# Reading a nanobody interface with an aldolase, swap by swap

The target is an aldolase from the Rhizobium/Agrobacterium group, or possibly one domain of it. The site is largely helical, with hydrophobic side chains flanked by charged ones.

Target sequence: MYALRERGRALEDKFAYDQSFQFRAEARRNKLMGLWAASLLGVADADGYVQDLVSFTLDDKTLHDIATKLRHDFDAAGIAVTDEQLQAKMHDLLIEVVKEMQTA

Starting nanobody (VHH): EVQLVESGGGLVKPGGSLRLSCAASGFTGGIKSMAWFRQAPGKEREFVSAIIVGDITIYADSVKGRFTISRDNAKNSLYLQMNSLRAEDTAVYYCAANLGFFEDYDDPSKMNYWGQGTLVTVSS

Computed backbone of the complex, before any changes:
Amino acid sequence: MYALRERGRALEDKFAYDQSFQFRAEARRNKLMGLWAASLLGVADADGYVQDLVSFTLDDKTLHDIATKLRHDFDAAGIAVTDEQLQAKMHDLLIEVVKEMQTA
Amino acid sequence: EVQLVESGGGLVKPGGSLRLSCAASGFTGGIKSMAWFRQAPGKEREFVSAIIVGDITIYADSVKGRFTISRDNAKNSLYLQMNSLRAEDTAVYYCAANLGFFEDYDDPSKMNYWGQGTLVTVSS
């Protein structure tokens, strides 16, 4: 009885940690995407751009659609970034964030 | 156990150019970002430019469009190409490495390793 309860709690703690880790990794990946985009766009206030972008991705029904926002900004600025390049960057930066979080 | 050595500083006239180099040696596999900082006499050390994870480059507003940071991973070297130099760019330039988090790319208190600096003087 006691051992089974202890084991159940450990599994619940691991599940909660895994969800928190994924959320934190995606949030940090989006910050990197913002810094990358700010550099390409040549914005004067990179921190402000990143903050606005992260706020956009956390808005209720547009949640996680950072690619749509960046596509719009790149197109408006005439920056040649293809959809394939955008998707590859999102993937690569998530991998780097996960590595950093696991070794820190 | 990372050593950073800057070079390429010197005296240059306003409007001129210099290229700074930073050679990294020792174990460099844990480096999350590398950056250039500068310190003018009597002033605090200030951020100039960084390369962070994903080869993303970041510049202080005062140097955007004039300075270009780059890295050669095969040579473990960081570079700063400085164009259109102004008197206000006069400073000792430092190379720094951060093993912590990429968000700290511009915070000198978070850098784990520093070079000894190279002097850049911009004067008529």
């Amino acid at each position: 009885m006691y051992a089974l309860r202890e084991r159940g709690r450990a599994l619940e703690d691991k599940f909660a940690y895994d969800q928190s880790f994924q959320f934190r990794a995606e949030a940090r990946r989006n910050k990197l995407m913002g810094l990358w985009a700010a550099s390409l766009l040549g914005v004067a206030d990179a921190d402000g751009y990143v903050q606005d972008l992260v706020s956009f991705t956390l808005d209720d029904k547009t949640l996680h659609d950072i690619a749509t926002k960046l596509r719009h900004d790149f197109d408006a600025a005439g920056i040649a970034v293809t959809d394939e390049q955008l998707q590859a960057k999102m993937h690569d930066l998530l991998i780097e964030v996960v590595k950093e979080m696991q070794t820190a | 156990e990372v050593q950073l050595v800057e070079s390429g500083g010197g005296l240059v006239k306003p409007g001129g150019s210099l290229r700074l180099s930073c050679a990294a040696s020792g174990f460099t596999g844990g480096i999350k970002s590398m950056a250039w900082f500068r310190q003018a006499p009597g002033k605090e050390r200030e951020f100039v430019s960084a390369i962070i994870v994903g080869d993303i480059t970041i510049y202080a507003d005062s140097v955007k469009g004039r300075f270009t940071i780059s890295r050669d991973n095969a040579k473990n070297s960081l570079y700063l190409q400085m164009n259109s130099l102004r008197a206000e760019d006069t400073a000792v330039y430092y190379c720094a490495a951060n093993l912590g988090f990429f968000e700290d790319y511009d915070d000198p208190s978070k850098m784990n390793y520093w070079g000894q600096g190279t002097l850049v003087t911009v004067s008529s």

Every structure and outcome here comes from computed predictions, not from measured binding. Numbering runs sequentially along each chain, without an antibody scheme.

At the start, the binder's CDR2 covers target L32, L35, W36 and L93, while its CDR3 reaches target R28 and E100. Each step alters the incumbent, the best design so far, and is judged against it. Residues belong to the binder unless marked as the target's.

## Step 1: I58L

What happens when a CDR2 isoleucine becomes its isomer, leucine?

Prediction: I58L is expected to be a stronger binder and becomes the incumbent. Both side chains rest on target L35. Elsewhere, D61 gains target A44 and V53 leaves target E96. Leucine's branching may fit better, though the contacts hardly settle it.

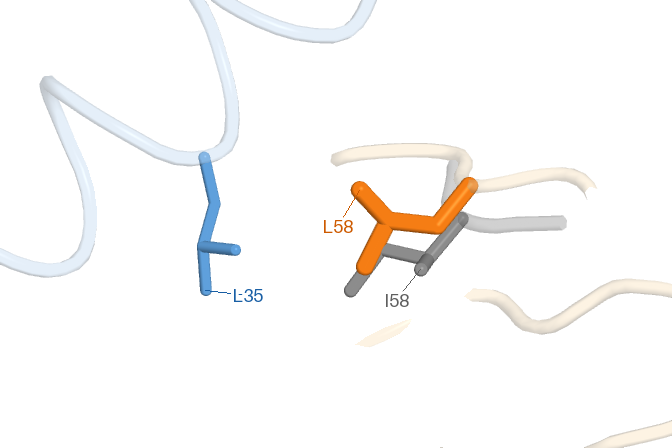
I58L beside target L35, with the old side chain gray, the new one orange and the target blue. Here and below, any dashes link polar atoms that lie close in one sampled model; the text counts only contacts that most of the models share.

## Step 2: F102R

How does arginine fare in place of a CDR3 phenylalanine?

Prediction: With F102R, predicted binding is much weaker. The ring lies against target R28, K31, L32, L35 and E100, whereas arginine finds no lasting partner. A positive charge probably suits neither the leucines nor the basic residues there.

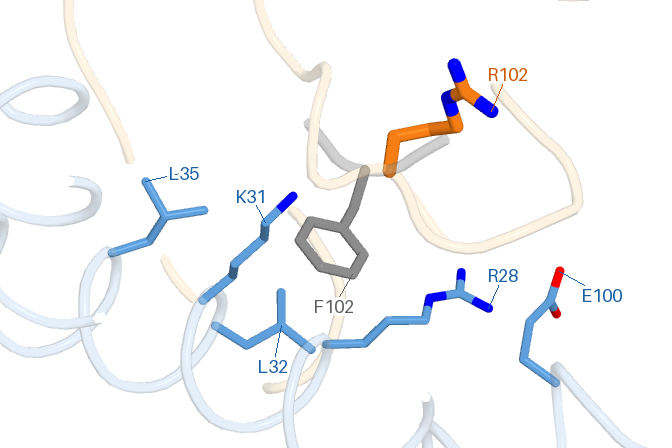
F102R among target R28, K31, L32, L35 and E100.

## Step 3: G54Y, I56V, F102W

Suppose CDR2 gains a tyrosine and a shorter aliphatic residue while the CDR3 ring grows?

Prediction: Modelled affinity is far lower. The nanobody cannot be placed reliably. In the incumbent, G54's backbone hydrogen-bonds to target K89, I56 covers target L32, L35, W36 and L93, and F102 packs broadly. Any of the size changes could spoil that fit.

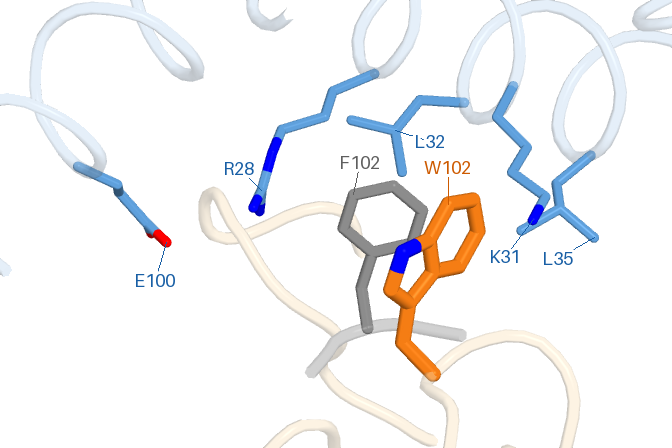
F102W with target R28, K31, L32, L35 and E100.

## Step 4: V53L, E103D, K110D

What comes of a leucine in CDR2 and two aspartates in CDR3?

Prediction: Computed binding is about the same, so the incumbent stays. Position 53 trades target L32 for target E96. The shorter D103 loses glutamate's salt bridges to target R28 and K31, and position 110 has no steady contact either way. New bonds from D55 to target K89 and T57 to target S39 may compensate.

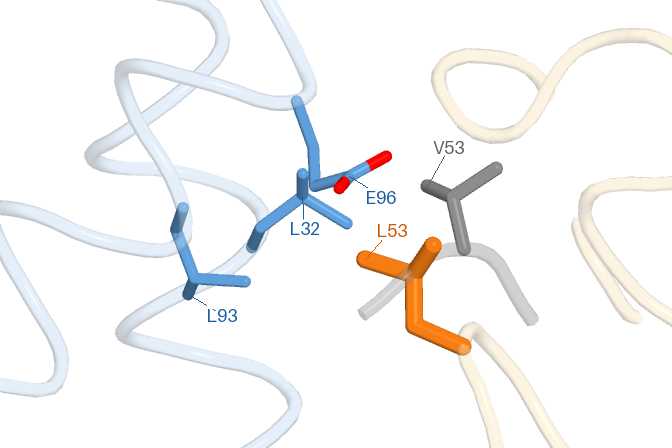
V53L near target L32, L93 and E96.

## Step 5: V53G, F102L

And if side chains shrink in both CDR2 and CDR3?

Prediction: The pair is predicted to weaken binding. Glycine gives up valine's contact with target L32, and L102 keeps target L32 and E100 but loses target R28, K31 and L35. The pose shifts, and reduced hydrophobic coverage is a plausible cost.

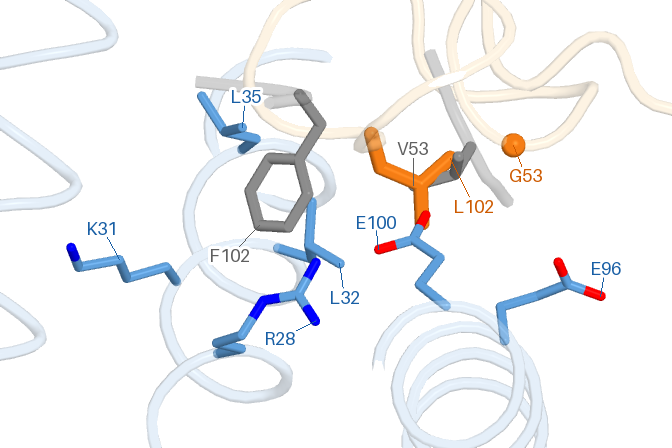
F102L and V53G with target R28, K31, L32, L35, E96 and E100.

## Step 6: T57S, L58M, F102Y

How do three conservative swaps across CDR2 and CDR3 add up?

Prediction: This variant is expected to be a much weaker binder. No dependable pose emerges. The swaps touch T57, whose backbone bonds to target S39, and both L58 and F102, which meet target L35. Their effects cannot be separated.

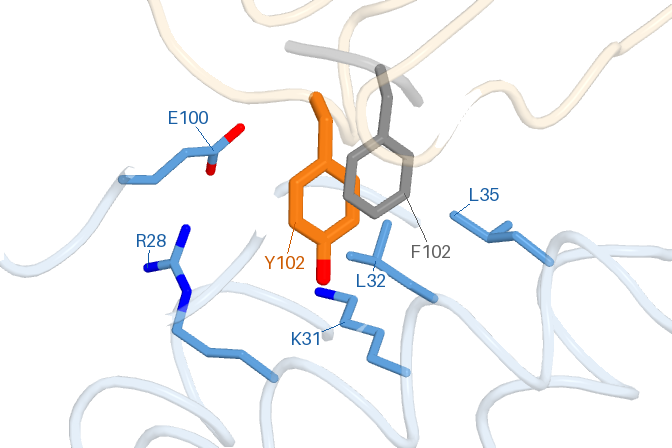
F102Y alongside target R28, K31, L32, L35 and E100.

## Step 7: I52L, E103K

What does a CDR3 charge reversal do alongside a CDR2 isomer swap?

Prediction: Predicted affinity is far lower, and the binding geometry becomes uncertain. I52 normally touches target L32 and L35, and E103 pairs with target R28 and K31. Lysine would presumably repel those basic residues, although I52L may contribute.

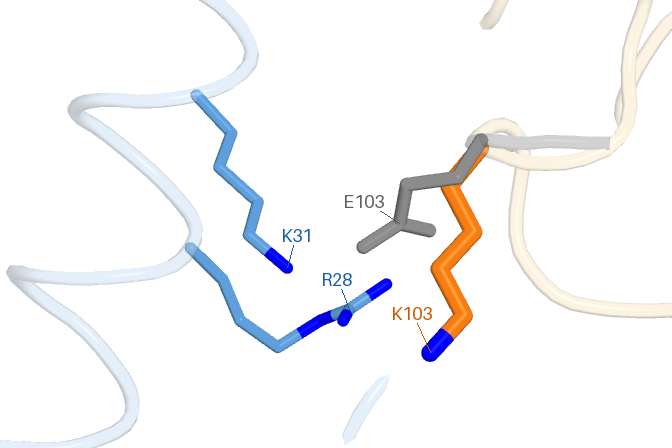
E103K, laid onto the incumbent's pose, near target R28 and K31.

## Step 8: I52G, F101M, Y105F

What if CDR2 loses a side chain while two CDR3 aromatics change?

Prediction: Modelled binding is much weaker, with no trustworthy placement. Beforehand, I52 meets target L32 and L35, Y105 also meets target L35, and F101 only grazes target R28. Poorer packing around those leucines is one possible reason.

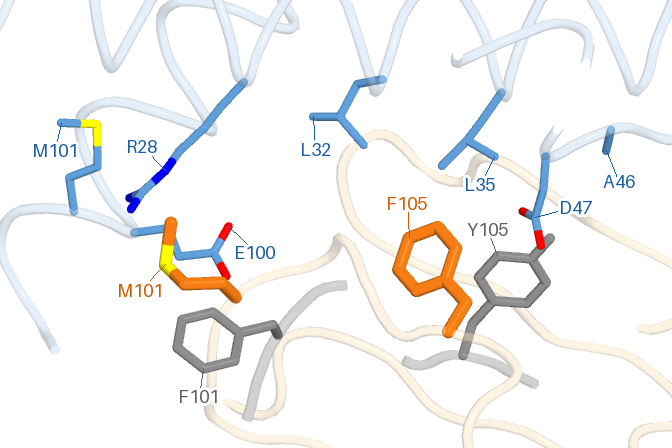
Y105F and F101M with target residues including R28, L32, L35 and D47.

## Step 9: G54N, E103R

Where do asparagine in CDR2 and arginine in CDR3 take us?

Prediction: Together they are predicted to weaken binding sharply. The complex is too uncertain to read. Arginine removes the acid facing target R28 and K31, while asparagine may constrain the backbone that bonds to target K89.

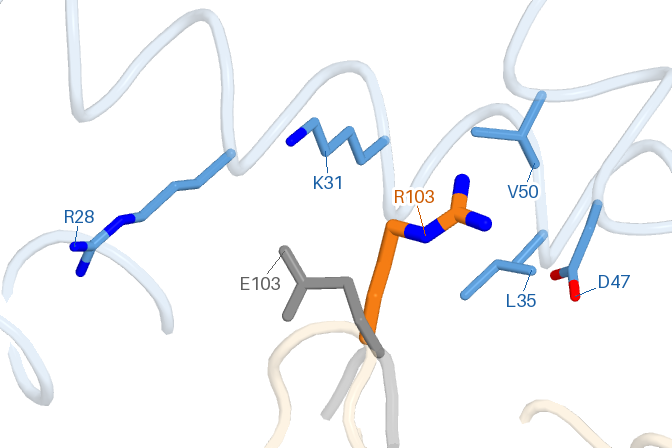
E103R with target R28, K31, L35, D47 and V50.

## Step 10: D106I

What follows when a CDR3 aspartate turns hydrophobic?

Prediction: D106I makes predicted binding much weaker. Aspartate sits near target D47, an apparent repulsion, and isoleucine makes no steady contact, so the local chemistry does not explain the result. E103 also loses its salt bridge to target K31, which suggests that D106 may help shape the loop.

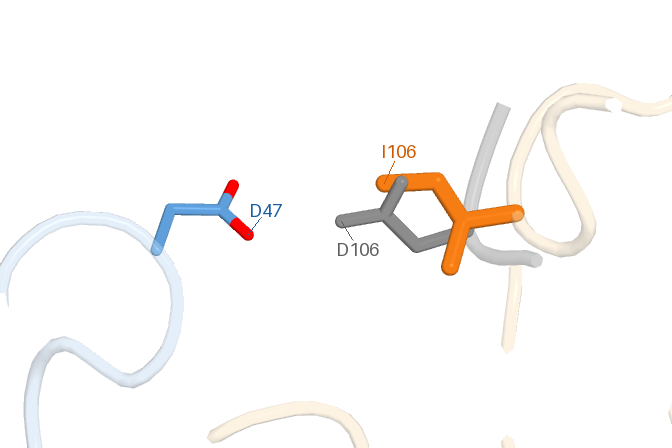
D106I beside target D47.

## Step 11: I56V, F101D, E103W

What if CDR3's acid and aromatic positions trade roles while a CDR2 residue shortens?

Prediction: Expected affinity is lower. D101 forms a salt bridge with target R28 but approaches the like-charged target E100. W103 exchanges glutamate's salt bridges for packing against target L35 and V50, and V56 no longer reaches target L32 or L93. The losses apparently outweigh the gains.

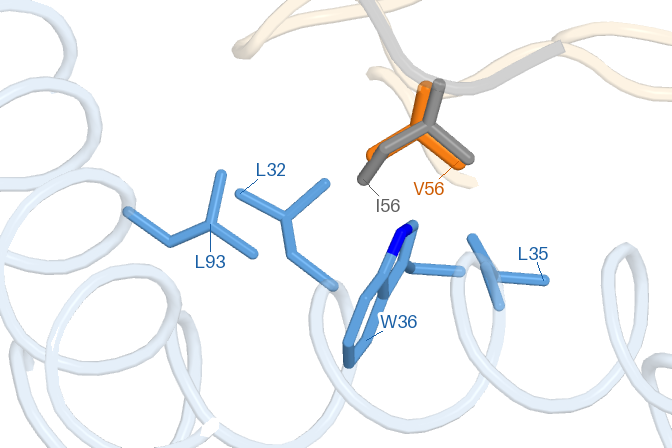
I56V among target L32, L35, W36 and L93.

## Step 12: Y105F

What is the effect of removing one hydroxyl from CDR3?

Prediction: Y105F is expected to be a far weaker binder. Tyrosine leans on target L35, but phenylalanine holds no stable contact despite keeping the ring. The hydroxyl may anchor the ring or its loop. This swap could also account for much of step 8.

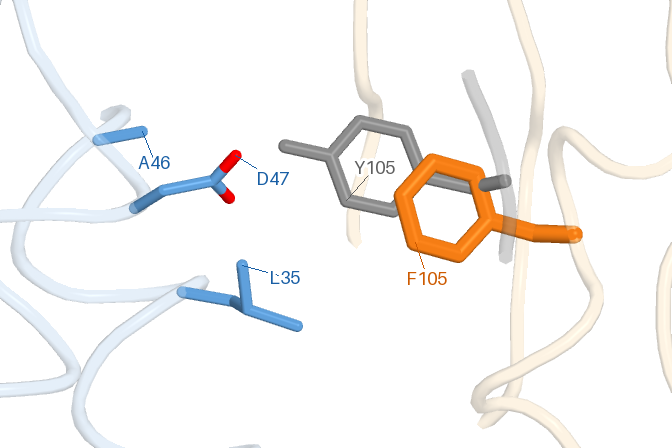
Y105F near target L35, A46 and D47.

## Step 13: I56L, F102D, E103R

How does an aspartate–arginine pair in CDR3 do with a leucine in CDR2?

Prediction: Computed binding is much weaker, and no convincing arrangement is found. The swaps replace the ring covering target L32 and L35 with a charge, reverse the acid facing target R28 and K31, and reshape the residue against target W36. All could contribute.

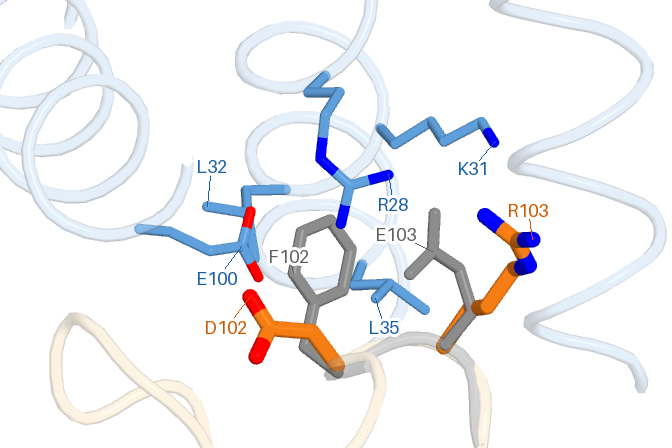
F102D and E103R, laid onto the incumbent's pose, with target R28, K31, L32, L35 and E100.

## Step 14: I52W, Y105A

Suppose bulk is added to CDR2 and taken from CDR3?

Prediction: These swaps are predicted to weaken binding greatly, leaving the pose unresolved. Both original residues touch target L35. Tryptophan may crowd that surface, while alanine lacks both tyrosine's ring and its hydroxyl.

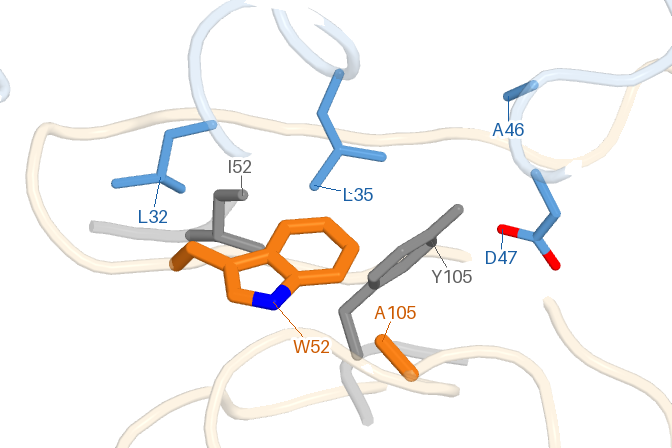
I52W and Y105A with target L32, L35, A46 and D47.

## Step 15: G54Y, L58Y, F101P

What about two tyrosines in CDR2 and a proline in CDR3?

Prediction: Modelled affinity is much lower, without a reliable complex. The tyrosines may be too large where G54 meets target K89 and L58 meets target L35. Proline replaces a residue with little contact, but could bend CDR3.

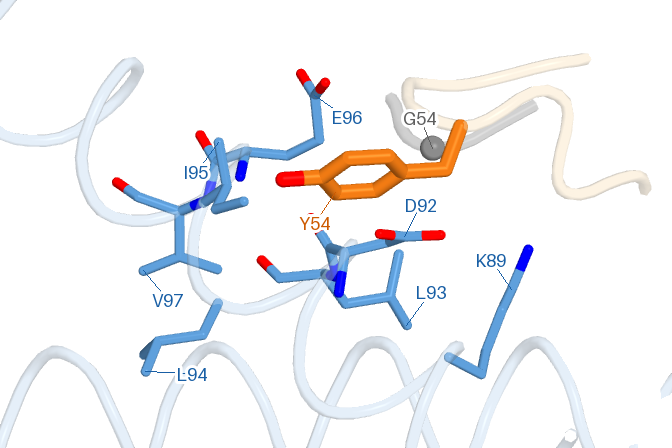
G54Y, laid onto the incumbent's pose, near target K89, D92, L93 and E96.

## Step 16: F102P, E103D

How does CDR3 respond to a proline beside a shorter acid?

Prediction: Expect a much weaker binder. D103 retains the salt bridge to target K31 but not target R28, and P102 keeps only target L32 from the ring's broad footprint. Since step 4 tolerates E103D in other company, proline is the likelier cause.

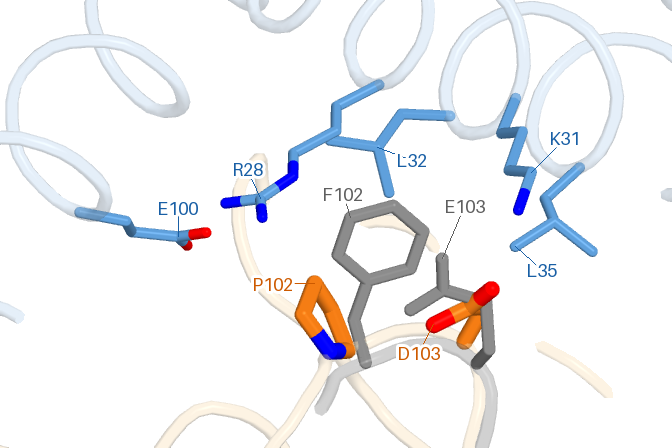
F102P and E103D with target R28, K31, L32, L35 and E100.

## Step 17: V53L, F101I, E103D

What happens when two swaps from step 4 return with an isoleucine in CDR3?

Prediction: Predicted binding is stronger, and all three swaps enter the incumbent. Where F101 merely brushes target R28, I101 nestles against target L32, E96, V97 and E100 in a shifted pose. D103 keeps a salt bridge to target R28, while L53 leaves target L32 and skims target L93 and E96. New salt bridges join K32 to target E96 and D55 to target K89. The compact isoleucine may let CDR3 seat better, but no variant tests it alone.

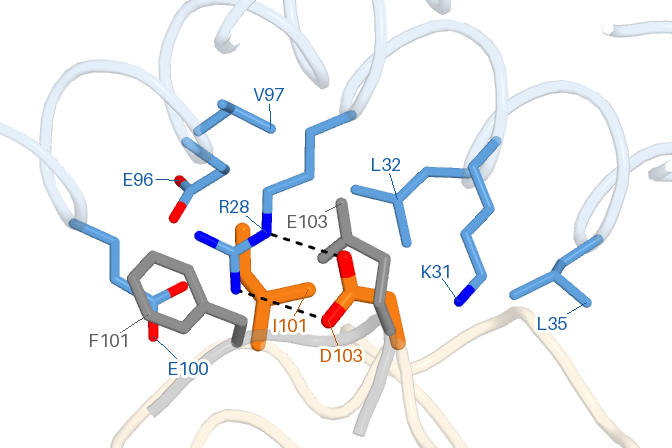
F101I and E103D, with the old binder laid onto the new pose, near target R28, K31, L32, E96, V97 and E100.

## Step 18: T57I, G100R

What do isoleucine in CDR2 and arginine for a CDR3 glycine bring?

Prediction: The pair is predicted to strengthen binding, and both swaps are carried forward. Glycine scarcely reaches target E100, whereas arginine lies along it and forms a salt bridge. F102 gains contact with target R28, V97 and E100. I57 loses threonine's side-chain hydrogen bond to target S39 but keeps the backbone one. The charge pairing is a plausible explanation, though the swaps are not separated.

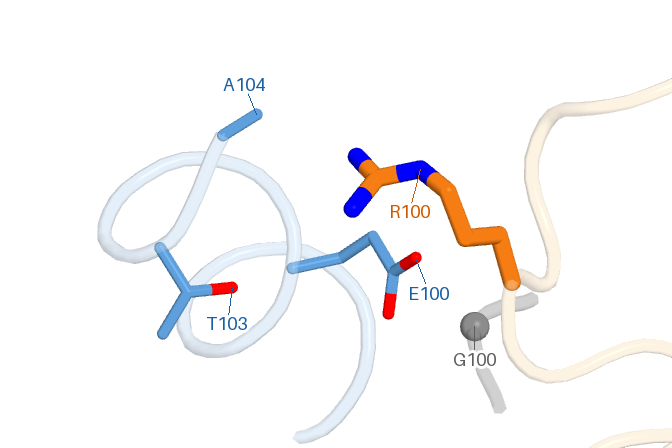
G100R near target E100, T103 and A104.

## Step 19: I52T, L58I

What if CDR2 takes a threonine and returns to its original isoleucine at 58?

Prediction: Expected affinity is far lower, and the pose cannot be trusted. The incumbent's I52 and L58 touch target L35 only lightly, so direct contacts explain little. These residues may support the loop's shape, and the reversal does undo step 1.

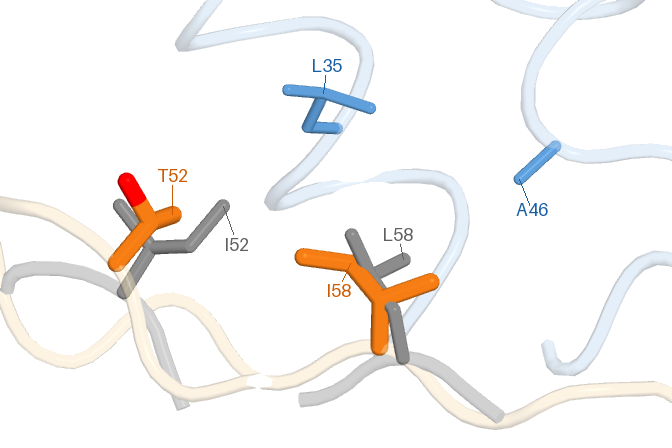
L58I and I52T beside target L35 and A46.

## The resulting design

The best design is the incumbent from step 18, carrying V53L, T57I, I58L, G100R, F101I and E103D. Its predicted binding is much stronger than the starting nanobody's, and its interface is modelled with confidence.

Final sequence: EVQLVESGGGLVKPGGSLRLSCAASGFTGGIKSMAWFRQAPGKEREFVSAIILGDIILYADSVKGRFTISRDNAKNSLYLQMNSLRAEDTAVYYCAANLRIFDDYDDPSKMNYWGQGTLVTVSS

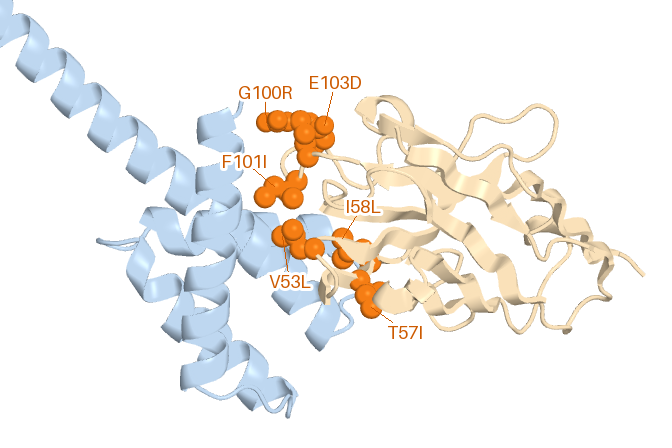
The whole final complex, with the target pale blue, the binder pale orange and side chains that differ from the start as orange spheres.

## What does this target want from a binder?

The predictions favor a hydrophobic centre: I56 on target L35 and W36, aliphatic I101 and aromatic F102 around target V97 and E100, and Y105 on target L35, with a hydrogen bond to target D47.

Around it, they favor complementary charges: K32 with target E96, D55 with target K89, and R100 with target E100. The backbone at 57 bonds to target S39, and framework K64 bonds to the backbone of target V43 and A44. Leucine at 58 and aspartate at 106 are preferred for reasons their contacts do not reveal.

The clearest things to avoid, each tested alone, are arginine at 102, phenylalanine at 105 and isoleucine at 106. Every variant that replaces I52, G54 or F102, or removes the acid at 103, also has lower predicted affinity, though nearly all of that evidence comes from combined swaps.